# Substitutions in a nanobody directed at glycerol dehydratase

The target is glycerol dehydratase from *Clostridium*: MIKDYNHPSIFVYCSLGINEVDIEEILWGIEEEGIPFILKNKDLNDAKELANLAANDSKLSVGIGVNSKGDVSLTINKLKEEEPLFFINLEEGNTCLRSLGANGARLVKGMPLKNI

The starting nanobody, numbered sequentially along its chain, is: QGQLVESGGGLVQPGGSLRLSCADAGSGFENAILAWYRQAPGKERELVARIIGEINTYYADFVKGRFTISRDNAKSTLYLQMNSLKPEDTAMYYCARIDFRGGIWPEYWGQGTRVTVSA

In silico complex, binder last:
């Protein structure tokens, strides 16, 4: 069975203290829209920097960053690091988190974005 | 596609207000990422505000609540309401549109409208 490590995916980069369960609504949002994701922890704690790195590493050019304070940033590789498309916090609730993940995938698909 | 026309710039005293408009003749306005940028003489162009959809907004730190970006999809028009203007807000203001279909993000710019804030 060949693993496709070059499979185009949205990248989700998290600070070391963030577990998959903390962000599962974001991940489910991406999955529901039918786009694969790669999740990695990085030794960085700025959500905008994490998202920018993720977008630039992604072949789909979409990145999400989550820091230890629960800040969440969504961006594309065309934008400056300090100027993300969306910037929210994990405390804003599951509907908001789910919509942010879905918007990551909708950027890839060119579909109308959900309001957050 | 990509015919953006700004208006509403002018000369205003410190503390004053202006409303910039950007008319978009292109299709798909309601799905576009829309932004205002500014460029002062000798400085780099910088983001002022961005709007996605009707309510998802982002503002540069220097805005500090003084400006409001909005859109009217029925008129295909982007707005920037600028209040409490300061001399350092003097710049050419550009509207920009980024389409997000197909993984390629074409970027379109207007010609700019001039804002001068001085006594």
């Amino acid at each position: 069975m060949i693993k496709d490590y070059n499979h185009p995916s949205i990248f989700v980069y998290c600070s070391l203290g963030i577990n998959e369960v903390d962000i599962e609504e974001i991940l489910w949002g991406i999955e529901e829209e039918g786009i694969p994701f790669i999740l990695k922890n990085k030794d960085l704690n700025d959500a905008k920097e994490l998202a920018n790195l993720a977008a630039n590493d992604s072949k789909l050019s979409v990145g999400i960053g989550v820091n230890s304070k629960g800040d969440v940033s969504l961006t594309i590789n065309k934008l400056k690091e300090e100027e993300p498309l969306f910037f929210i916090n994990l405390e804003e609730g599951n509907t908001c988190l789910r919509s942010l993940g879905a918007n990551g995938a909708r950027l890839v698909k060119g579909m109308p974005l959900k309001n957050i | 596609q990509g015919q953006l026309v700004e208006s509403g710039g002018g000369l205003v005293q410190p503390g004053g207000s202006l409303r910039l408009s950007c008319a978009d003749a292109g299709s798909g306005f309601e799905n576009a990422i829309l932004a205002w940028y500014r460029q002062a003489p000798g400085k780099e162009r910088e983001l002022v505000a961005r709007i996605i959809g009707e309510i998802n907004t982002y503002y540069a730190d220097f805005v500090k609540g003084r400006f409001t970006i909005s859109r009217d999809n029925a008129k295909s028009t982007l707005y920037l309401q600028m209040n409490s203007l300061k001399p350092e807000d003097t710049a050419m203001y550009y509207c920009a549109r980024i389409d997000f279909r197909g993984g390629i993000w074409p970027e379109y710019w207007g010609q700019g409208t001039r804002v001068t804030v001085s006594a």

All structures and outcomes are computed, not measured experimentally.

## p.Asp99Glu

The first step, p.Asp99Glu, leaves predicted binding essentially unchanged. Neither acidic side chain at this CDR3 position keeps a steady hold on the target, and the starting design remains the incumbent, the best design so far.

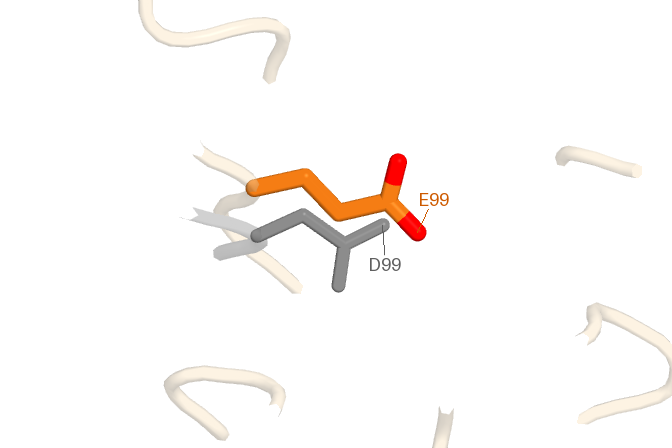
p.Asp99Glu, old side chain gray and new orange; target residues, elsewhere blue, are too distant to appear. The close-ups each come from a single predicted structure, whose polar contacts are dashed; only those that persist from model to model count as bonds in the text.

## p.Phe100Glu + p.Trp105Ile

Against the incumbent, p.Phe100Glu + p.Trp105Ile is predicted to bind far more weakly. In CDR3, Phe100 originally rests on target Leu107, Gly110 and Leu113, and Trp105 on target Ser61, Val62, Ile76 and Lys78. The variant cannot be placed reliably, perhaps because a carboxylate suits this largely nonpolar surface poorly.

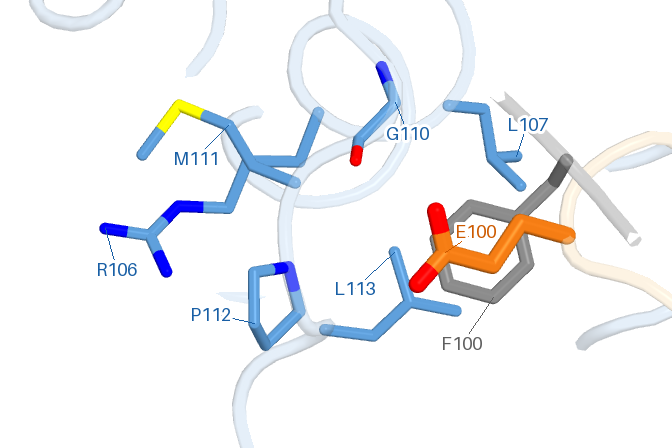
p.Phe100Glu beside target Leu107, Gly110 and Leu113.

## p.Arg50Ser

Once p.Arg50Ser is introduced, the nanobody becomes a far weaker predicted binder. Arg50 in CDR2 lies against target Leu79, forms a salt bridge with target Glu83, and hydrogen-bonds to the target backbone at Glu83 and Pro84. Serine is presumably too short to do likewise, and no dependable binding mode emerges.

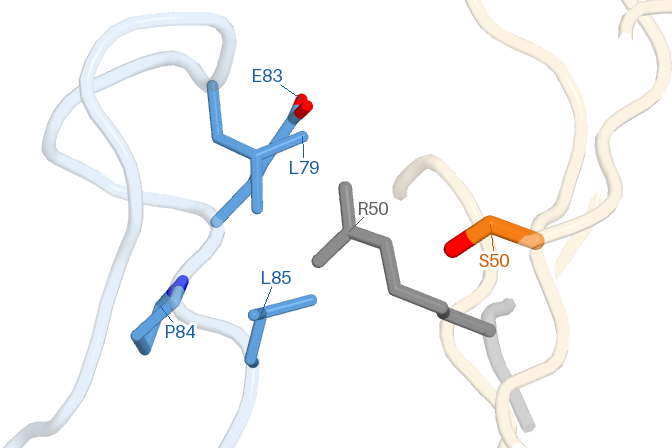
p.Arg50Ser with target Leu79, Glu83 and Pro84.

## p.Ile55Val + p.Tyr58Phe + p.Trp105Pro

Modelled binding after p.Ile55Val + p.Tyr58Phe + p.Trp105Pro moves neither clearly up nor down. In CDR2, Val55 and Phe58 preserve the contacts with target Asn115 and Glu83, respectively, whereas Pro105 retains only target Lys78. The binder's Arg50 loses its salt bridge but gains target Leu85. The contacts do not explain why these losses cost so little.

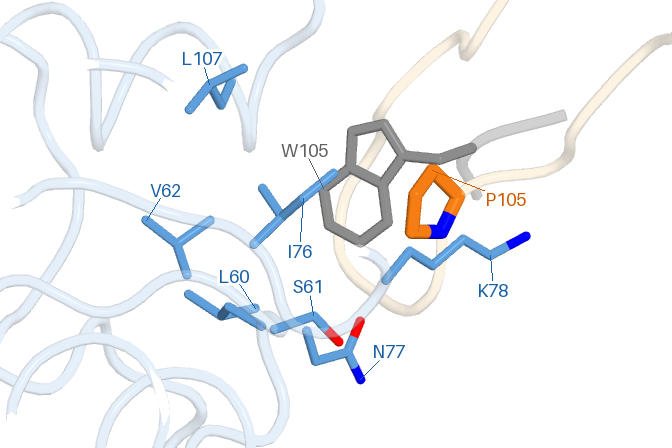
p.Trp105Pro near target Val62, Ile76 and Lys78.

## p.Ile98Phe + p.Trp105Ile

After p.Ile98Phe + p.Trp105Ile, predicted affinity is about the same. In CDR3, Ile98 grazes target Lys78 and Leu79, while Phe98 finds no lasting partner. Ile105 keeps target Ile76 and Lys78, and the binder's Phe100 shifts from target Gly110 and Leu113 to Ser61, Val62 and Ile76, possibly compensating. This tolerance suggests that Glu100 is the main liability in the earlier pair.

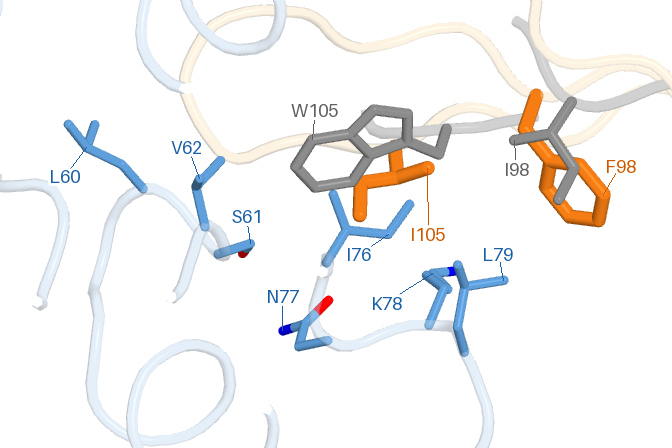
p.Ile98Phe + p.Trp105Ile with target Ile76, Lys78 and Leu79.

## p.Ile33Phe + p.Arg50Thr + p.Asn56Val

p.Ile33Phe + p.Arg50Thr + p.Asn56Val makes predicted binding far weaker, with no trustworthy placement. In the incumbent, Ile33 in CDR1 meets target Leu85, while Asn56 in CDR2 touches target Phe86 and hydrogen-bonds to the target backbone at Ile116. Losing the binder's Arg50 could suffice as an explanation, although the substitutions are not separated.

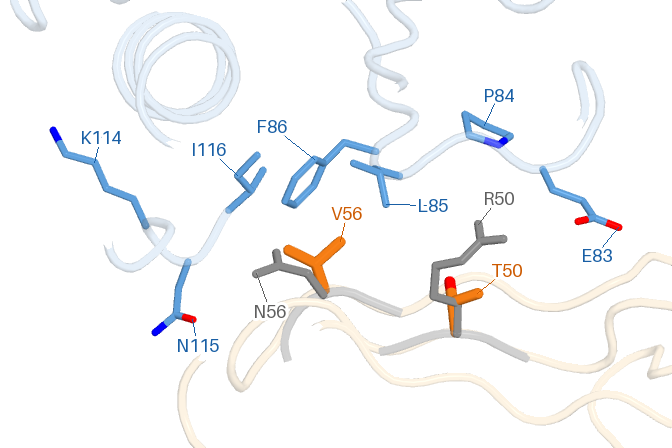
p.Arg50Thr + p.Asn56Val, overlaid on the earlier pose, with target Glu83, Phe86 and Ile116.

## p.Ile52Pro + p.Ile55Gly + p.Trp105Ile

Consider p.Ile52Pro + p.Ile55Gly + p.Trp105Ile, which scarcely changes predicted binding. Pro52 in CDR2 keeps target Leu85 and Phe86 but loses Leu113, and Gly55 only brushes target Asn115. New hydrogen bonds, from the Ile105 backbone to target Lys78 and from the binder's Asn56 to the target backbone at Lys114, may offset the reduced packing.

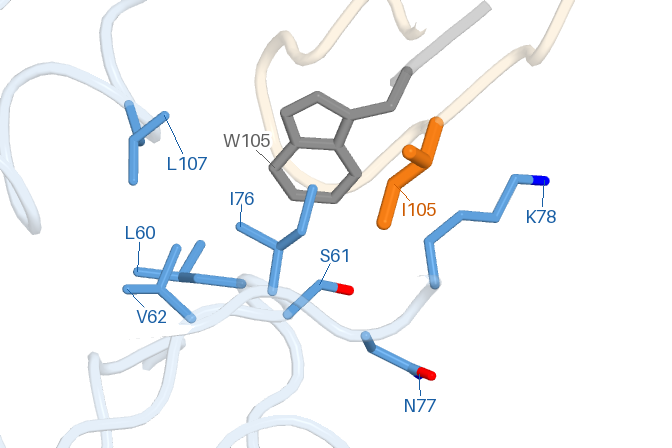
p.Trp105Ile beside target Ile76 and Lys78.

## p.Arg101Thr + p.Glu107Asp

Compared with the incumbent, p.Arg101Thr + p.Glu107Asp is predicted to be roughly equivalent. In CDR3, Thr101 gives up only a marginal contact with target Gly110. The shorter Asp107 no longer packs against target Lys78 but preserves the salt bridge, so either acid appears adequate.

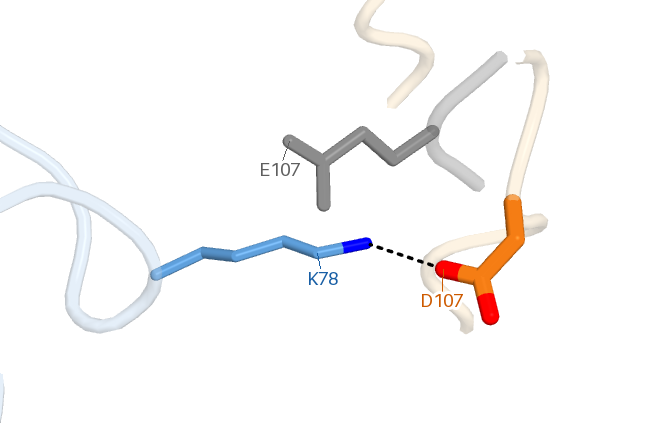
p.Glu107Asp with target Lys78.

## p.Gly53Ala

With p.Gly53Ala in place, the nanobody is expected to bind neither appreciably tighter nor weaker. This CDR2 residue skims target Asn115 as glycine, and also Leu113 as alanine. The added methyl group probably buries too little surface to matter.

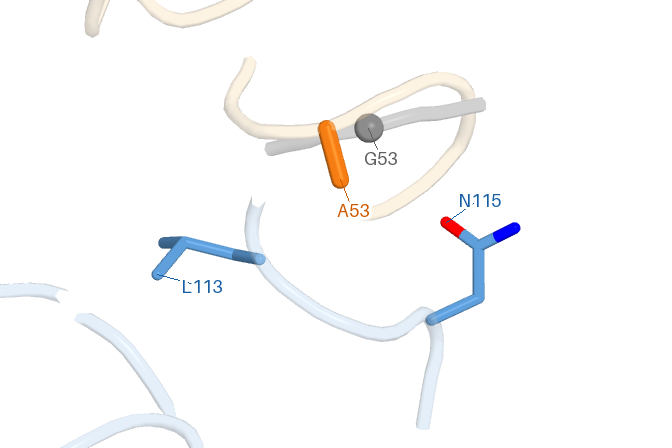
p.Gly53Ala near target Leu113 and Asn115.

## p.Arg50Tyr + p.Arg101Tyr + p.Glu107Tyr

Computed binding after p.Arg50Tyr + p.Arg101Tyr + p.Glu107Tyr moves sharply downward, and the complex becomes uncertain. Tyrosine supplies neither the positive charge facing target Glu83 nor the negative charge facing target Lys78. Bulk at binder position 50 seems no replacement for arginine's hydrogen bonding, though the other substitutions may contribute.

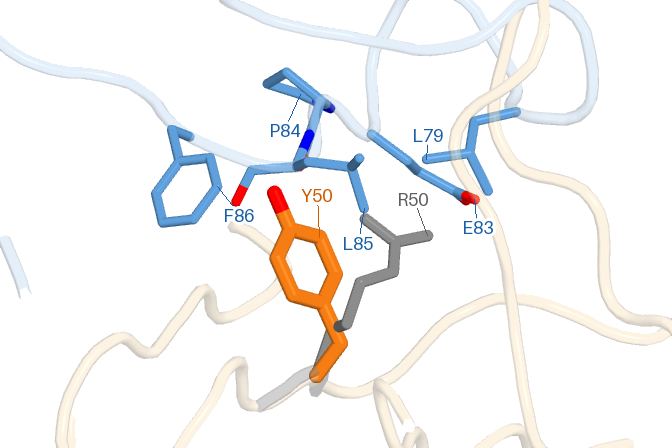
p.Arg50Tyr, overlaid on the earlier pose, with target Leu79, Glu83 and Pro84.

## p.Asn31Thr + p.Ile33Leu + p.Ile52Val

After p.Asn31Thr + p.Ile33Leu + p.Ile52Val, predicted affinity is higher, and the variant becomes the incumbent. In CDR1, Thr31 keeps target Pro112 and adds Met111, while Leu33 keeps target Leu85 and adds Leu79. Val52 retains target Leu85, Phe86 and Leu113. Broader nonpolar packing plausibly explains the gain, which belongs to the set as a whole.

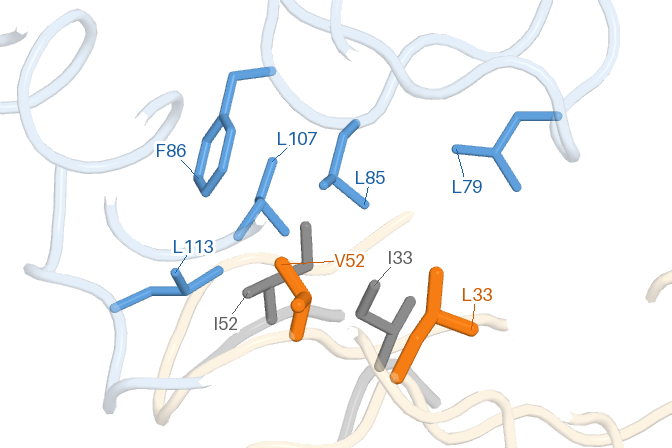
p.Ile33Leu + p.Ile52Val with target Leu79, Leu85, Phe86 and Leu113.

## p.Glu54Lys + p.Asn56Phe + p.Ile98Tyr

p.Glu54Lys + p.Asn56Phe + p.Ile98Tyr makes modelled binding far weaker. Beforehand, Asn56 lies against target Phe86, while Glu54 in CDR2 and Ile98 merely graze target Asn115 and Lys78, respectively. Charge reversal or aromatic crowding could be responsible, but without a credible structure the cause remains open.

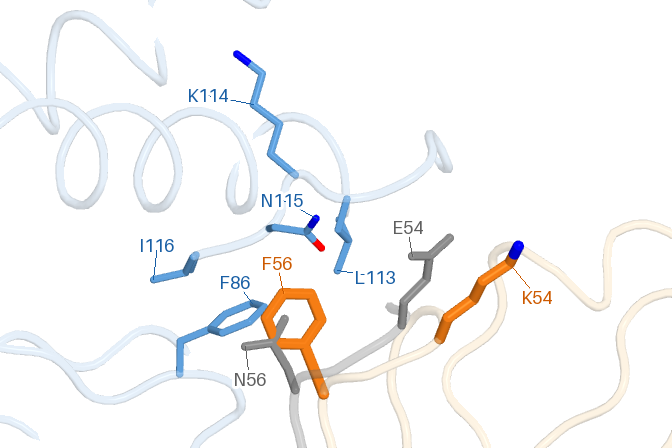
p.Glu54Lys + p.Asn56Phe near target Phe86, Asn115 and Ile116.

## p.Asn56Asp + p.Tyr58Asn

The next step, p.Asn56Asp + p.Tyr58Asn, hurts predicted binding. Asp56 keeps target Phe86, adding Asn115 and a hydrogen bond to the target backbone at Ile116. Asn58, however, loses the ring's packing against target Glu83 and hardly reaches Pro84, and the binder's Leu33 leaves target Leu79. These losses may outweigh the gains.

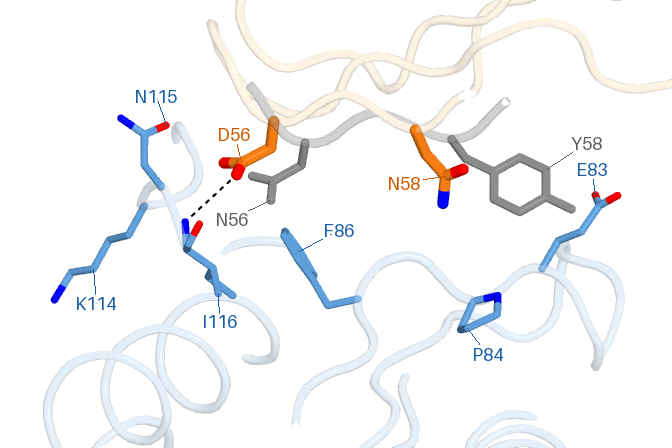
p.Asn56Asp + p.Tyr58Asn with target Glu83, Pro84, Phe86 and Ile116.

## p.Pro106Asn

Against the incumbent, p.Pro106Asn is predicted to bind far more strongly, and it is carried forward. Neither residue at this CDR3 position steadily touches the target, so the effect is probably indirect: removing proline's backbone constraint may let the loop settle differently. The binder's Phe100 moves from target Leu107 to Leu60 and Val108, its Leu33 trades target Leu79 for Leu107, and its Gly102 loses a backbone hydrogen bond with target Val108.

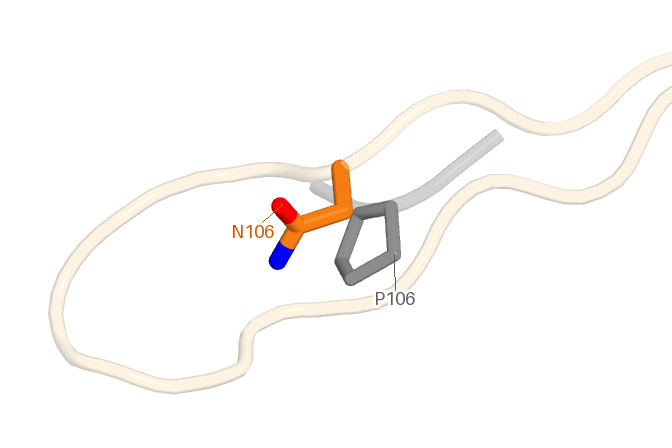
p.Pro106Asn, with no target residue near enough to draw.

## p.Val52Arg + p.Trp105Val

Once p.Val52Arg + p.Trp105Val is introduced, the nanobody is a far weaker predicted binder, with no settled orientation. In the incumbent, Val52 touches target Phe86, while Trp105 covers target Val62, Ile76, Lys78 and Leu107 and hydrogen-bonds to the target backbone at Leu60. Both a long, charged residue at a nonpolar site and removal of the indole could be costly.

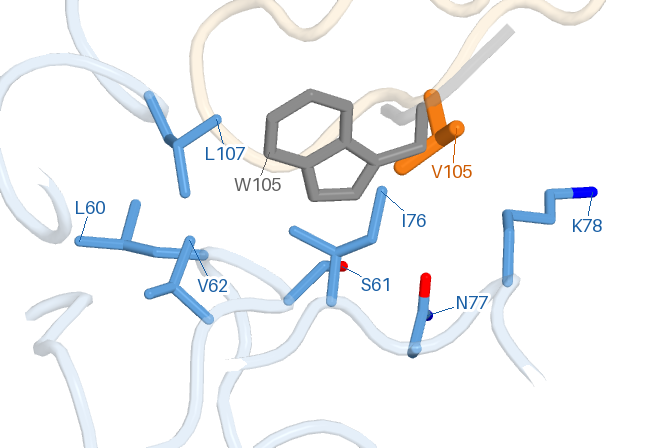
p.Trp105Val beside target Leu60, Val62, Ile76 and Leu107.

## p.Leu33Ile + p.Trp105Val

Modelled binding after p.Leu33Ile + p.Trp105Val moves downward. Ile33 keeps target Leu85 but not Leu107. Val105 only brushes target Ile76, Asn77 and Lys78 and cannot supply the indole's hydrogen bond. Smaller residues at position 105 are tolerated in some variants of the starting design, so tryptophan may matter more now that Asn106 adjoins it.

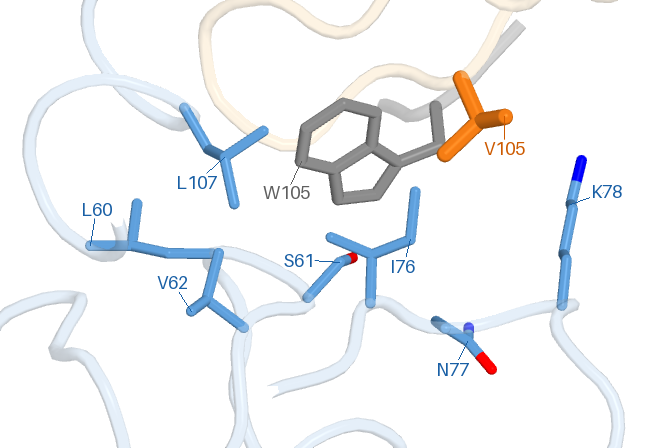
p.Trp105Val with target Leu60, Ile76, Asn77 and Lys78.

## p.Arg50Met + p.Glu54Thr + p.Trp105Gly

After p.Arg50Met + p.Glu54Thr + p.Trp105Gly, expected affinity is far lower, and no reliable complex is obtained. Methionine cannot reproduce arginine's hydrogen bonds to target Glu83 and Pro84, and glycine removes all of tryptophan's side-chain packing. These changes probably matter more than replacing the binder's peripheral Glu54.

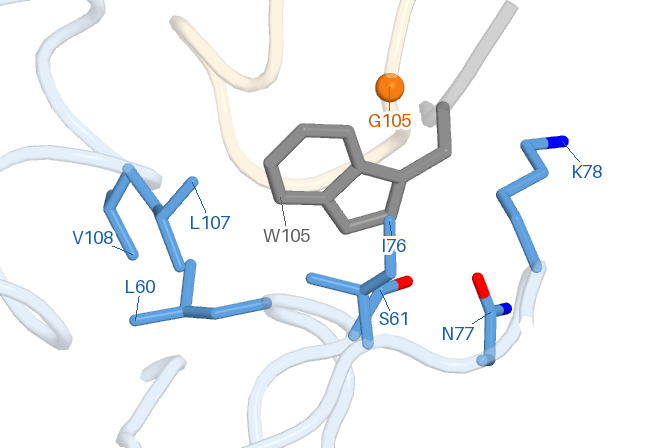
p.Trp105Gly near target Leu60, Ile76, Lys78 and Leu107.

## p.Leu33Ile + p.Ile98Tyr

p.Leu33Ile + p.Ile98Tyr makes predicted binding stronger, and both substitutions are kept. Ile33 holds target Leu85 and Leu107, as leucine does. Tyr98 turns glancing contacts with target Lys78 and Leu79 into packing, and the binder's Val52 regains target Leu113. The contacts suggest a contribution from tyrosine, though no step isolates it, and its earlier poor showing may reflect the accompanying substitutions or a different loop conformation.

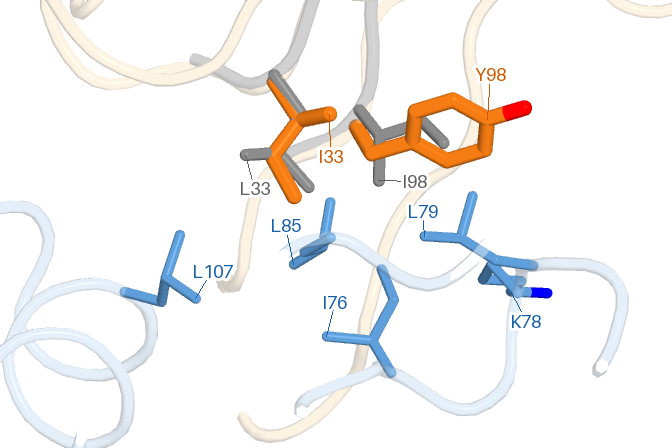
p.Leu33Ile + p.Ile98Tyr with target Lys78, Leu79, Leu85 and Leu107.

## What the predictions favor

The best design overall carries p.Asn31Thr + p.Ile52Val + p.Ile98Tyr + p.Pro106Asn, with position 33 restored to isoleucine: QGQLVESGGGLVQPGGSLRLSCADAGSGFETAILAWYRQAPGKERELVARIVGEINTYYADFVKGRFTISRDNAKSTLYLQMNSLKPEDTAMYYCARYDFRGGIWNEYWGQGTRVTVSA

Its interface is modelled with confidence, and it is predicted to bind far better than the starting nanobody.

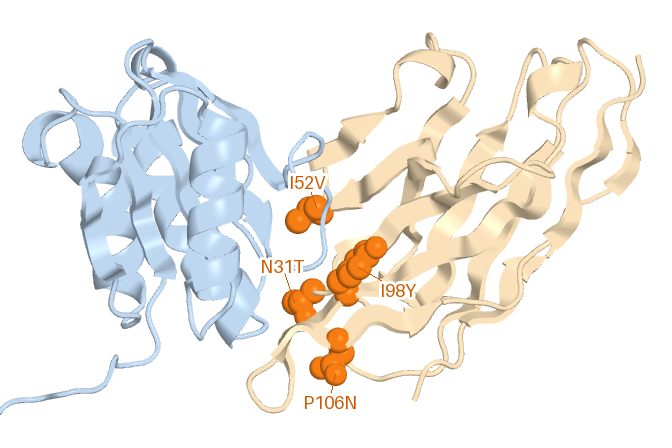
The final complex, target pale blue and binder pale orange, with side chains that differ from the start as orange spheres.

The predictions most consistently favor arginine at binder position 50, hydrogen-bonded to the target backbone at Glu83 and Pro84; its salt bridge appears dispensable. Around it, they favor compact side chains: Thr31 against target Gly110, Met111 and Pro112, isoleucine or leucine at 33 against target Leu85 and Leu107, and Val52 against target Phe86 and Leu113. The binder's framework Leu47 and its CDR2 residues Ile55 and Asn56 add contacts with target Glu83, Asn115 and Phe86, respectively.

In CDR3, the favored arrangement is aromatic, with Tyr98 on target Lys78 and Leu79, Phe100 on target Leu60 and Val108, and Trp105 across target Val62, Ile76 and Leu107. Asparagine is strongly preferred to proline at binder position 106, despite making no steady contact itself.

Above all, the predictions discourage replacing the binder's Arg50. With less certainty, since the evidence comes from combined substitutions, they also discourage charge at binder positions 52 and 100, a small residue at 105 once Asn106 is present, Lys54 together with Phe56, and loss of the aromatic ring at 58.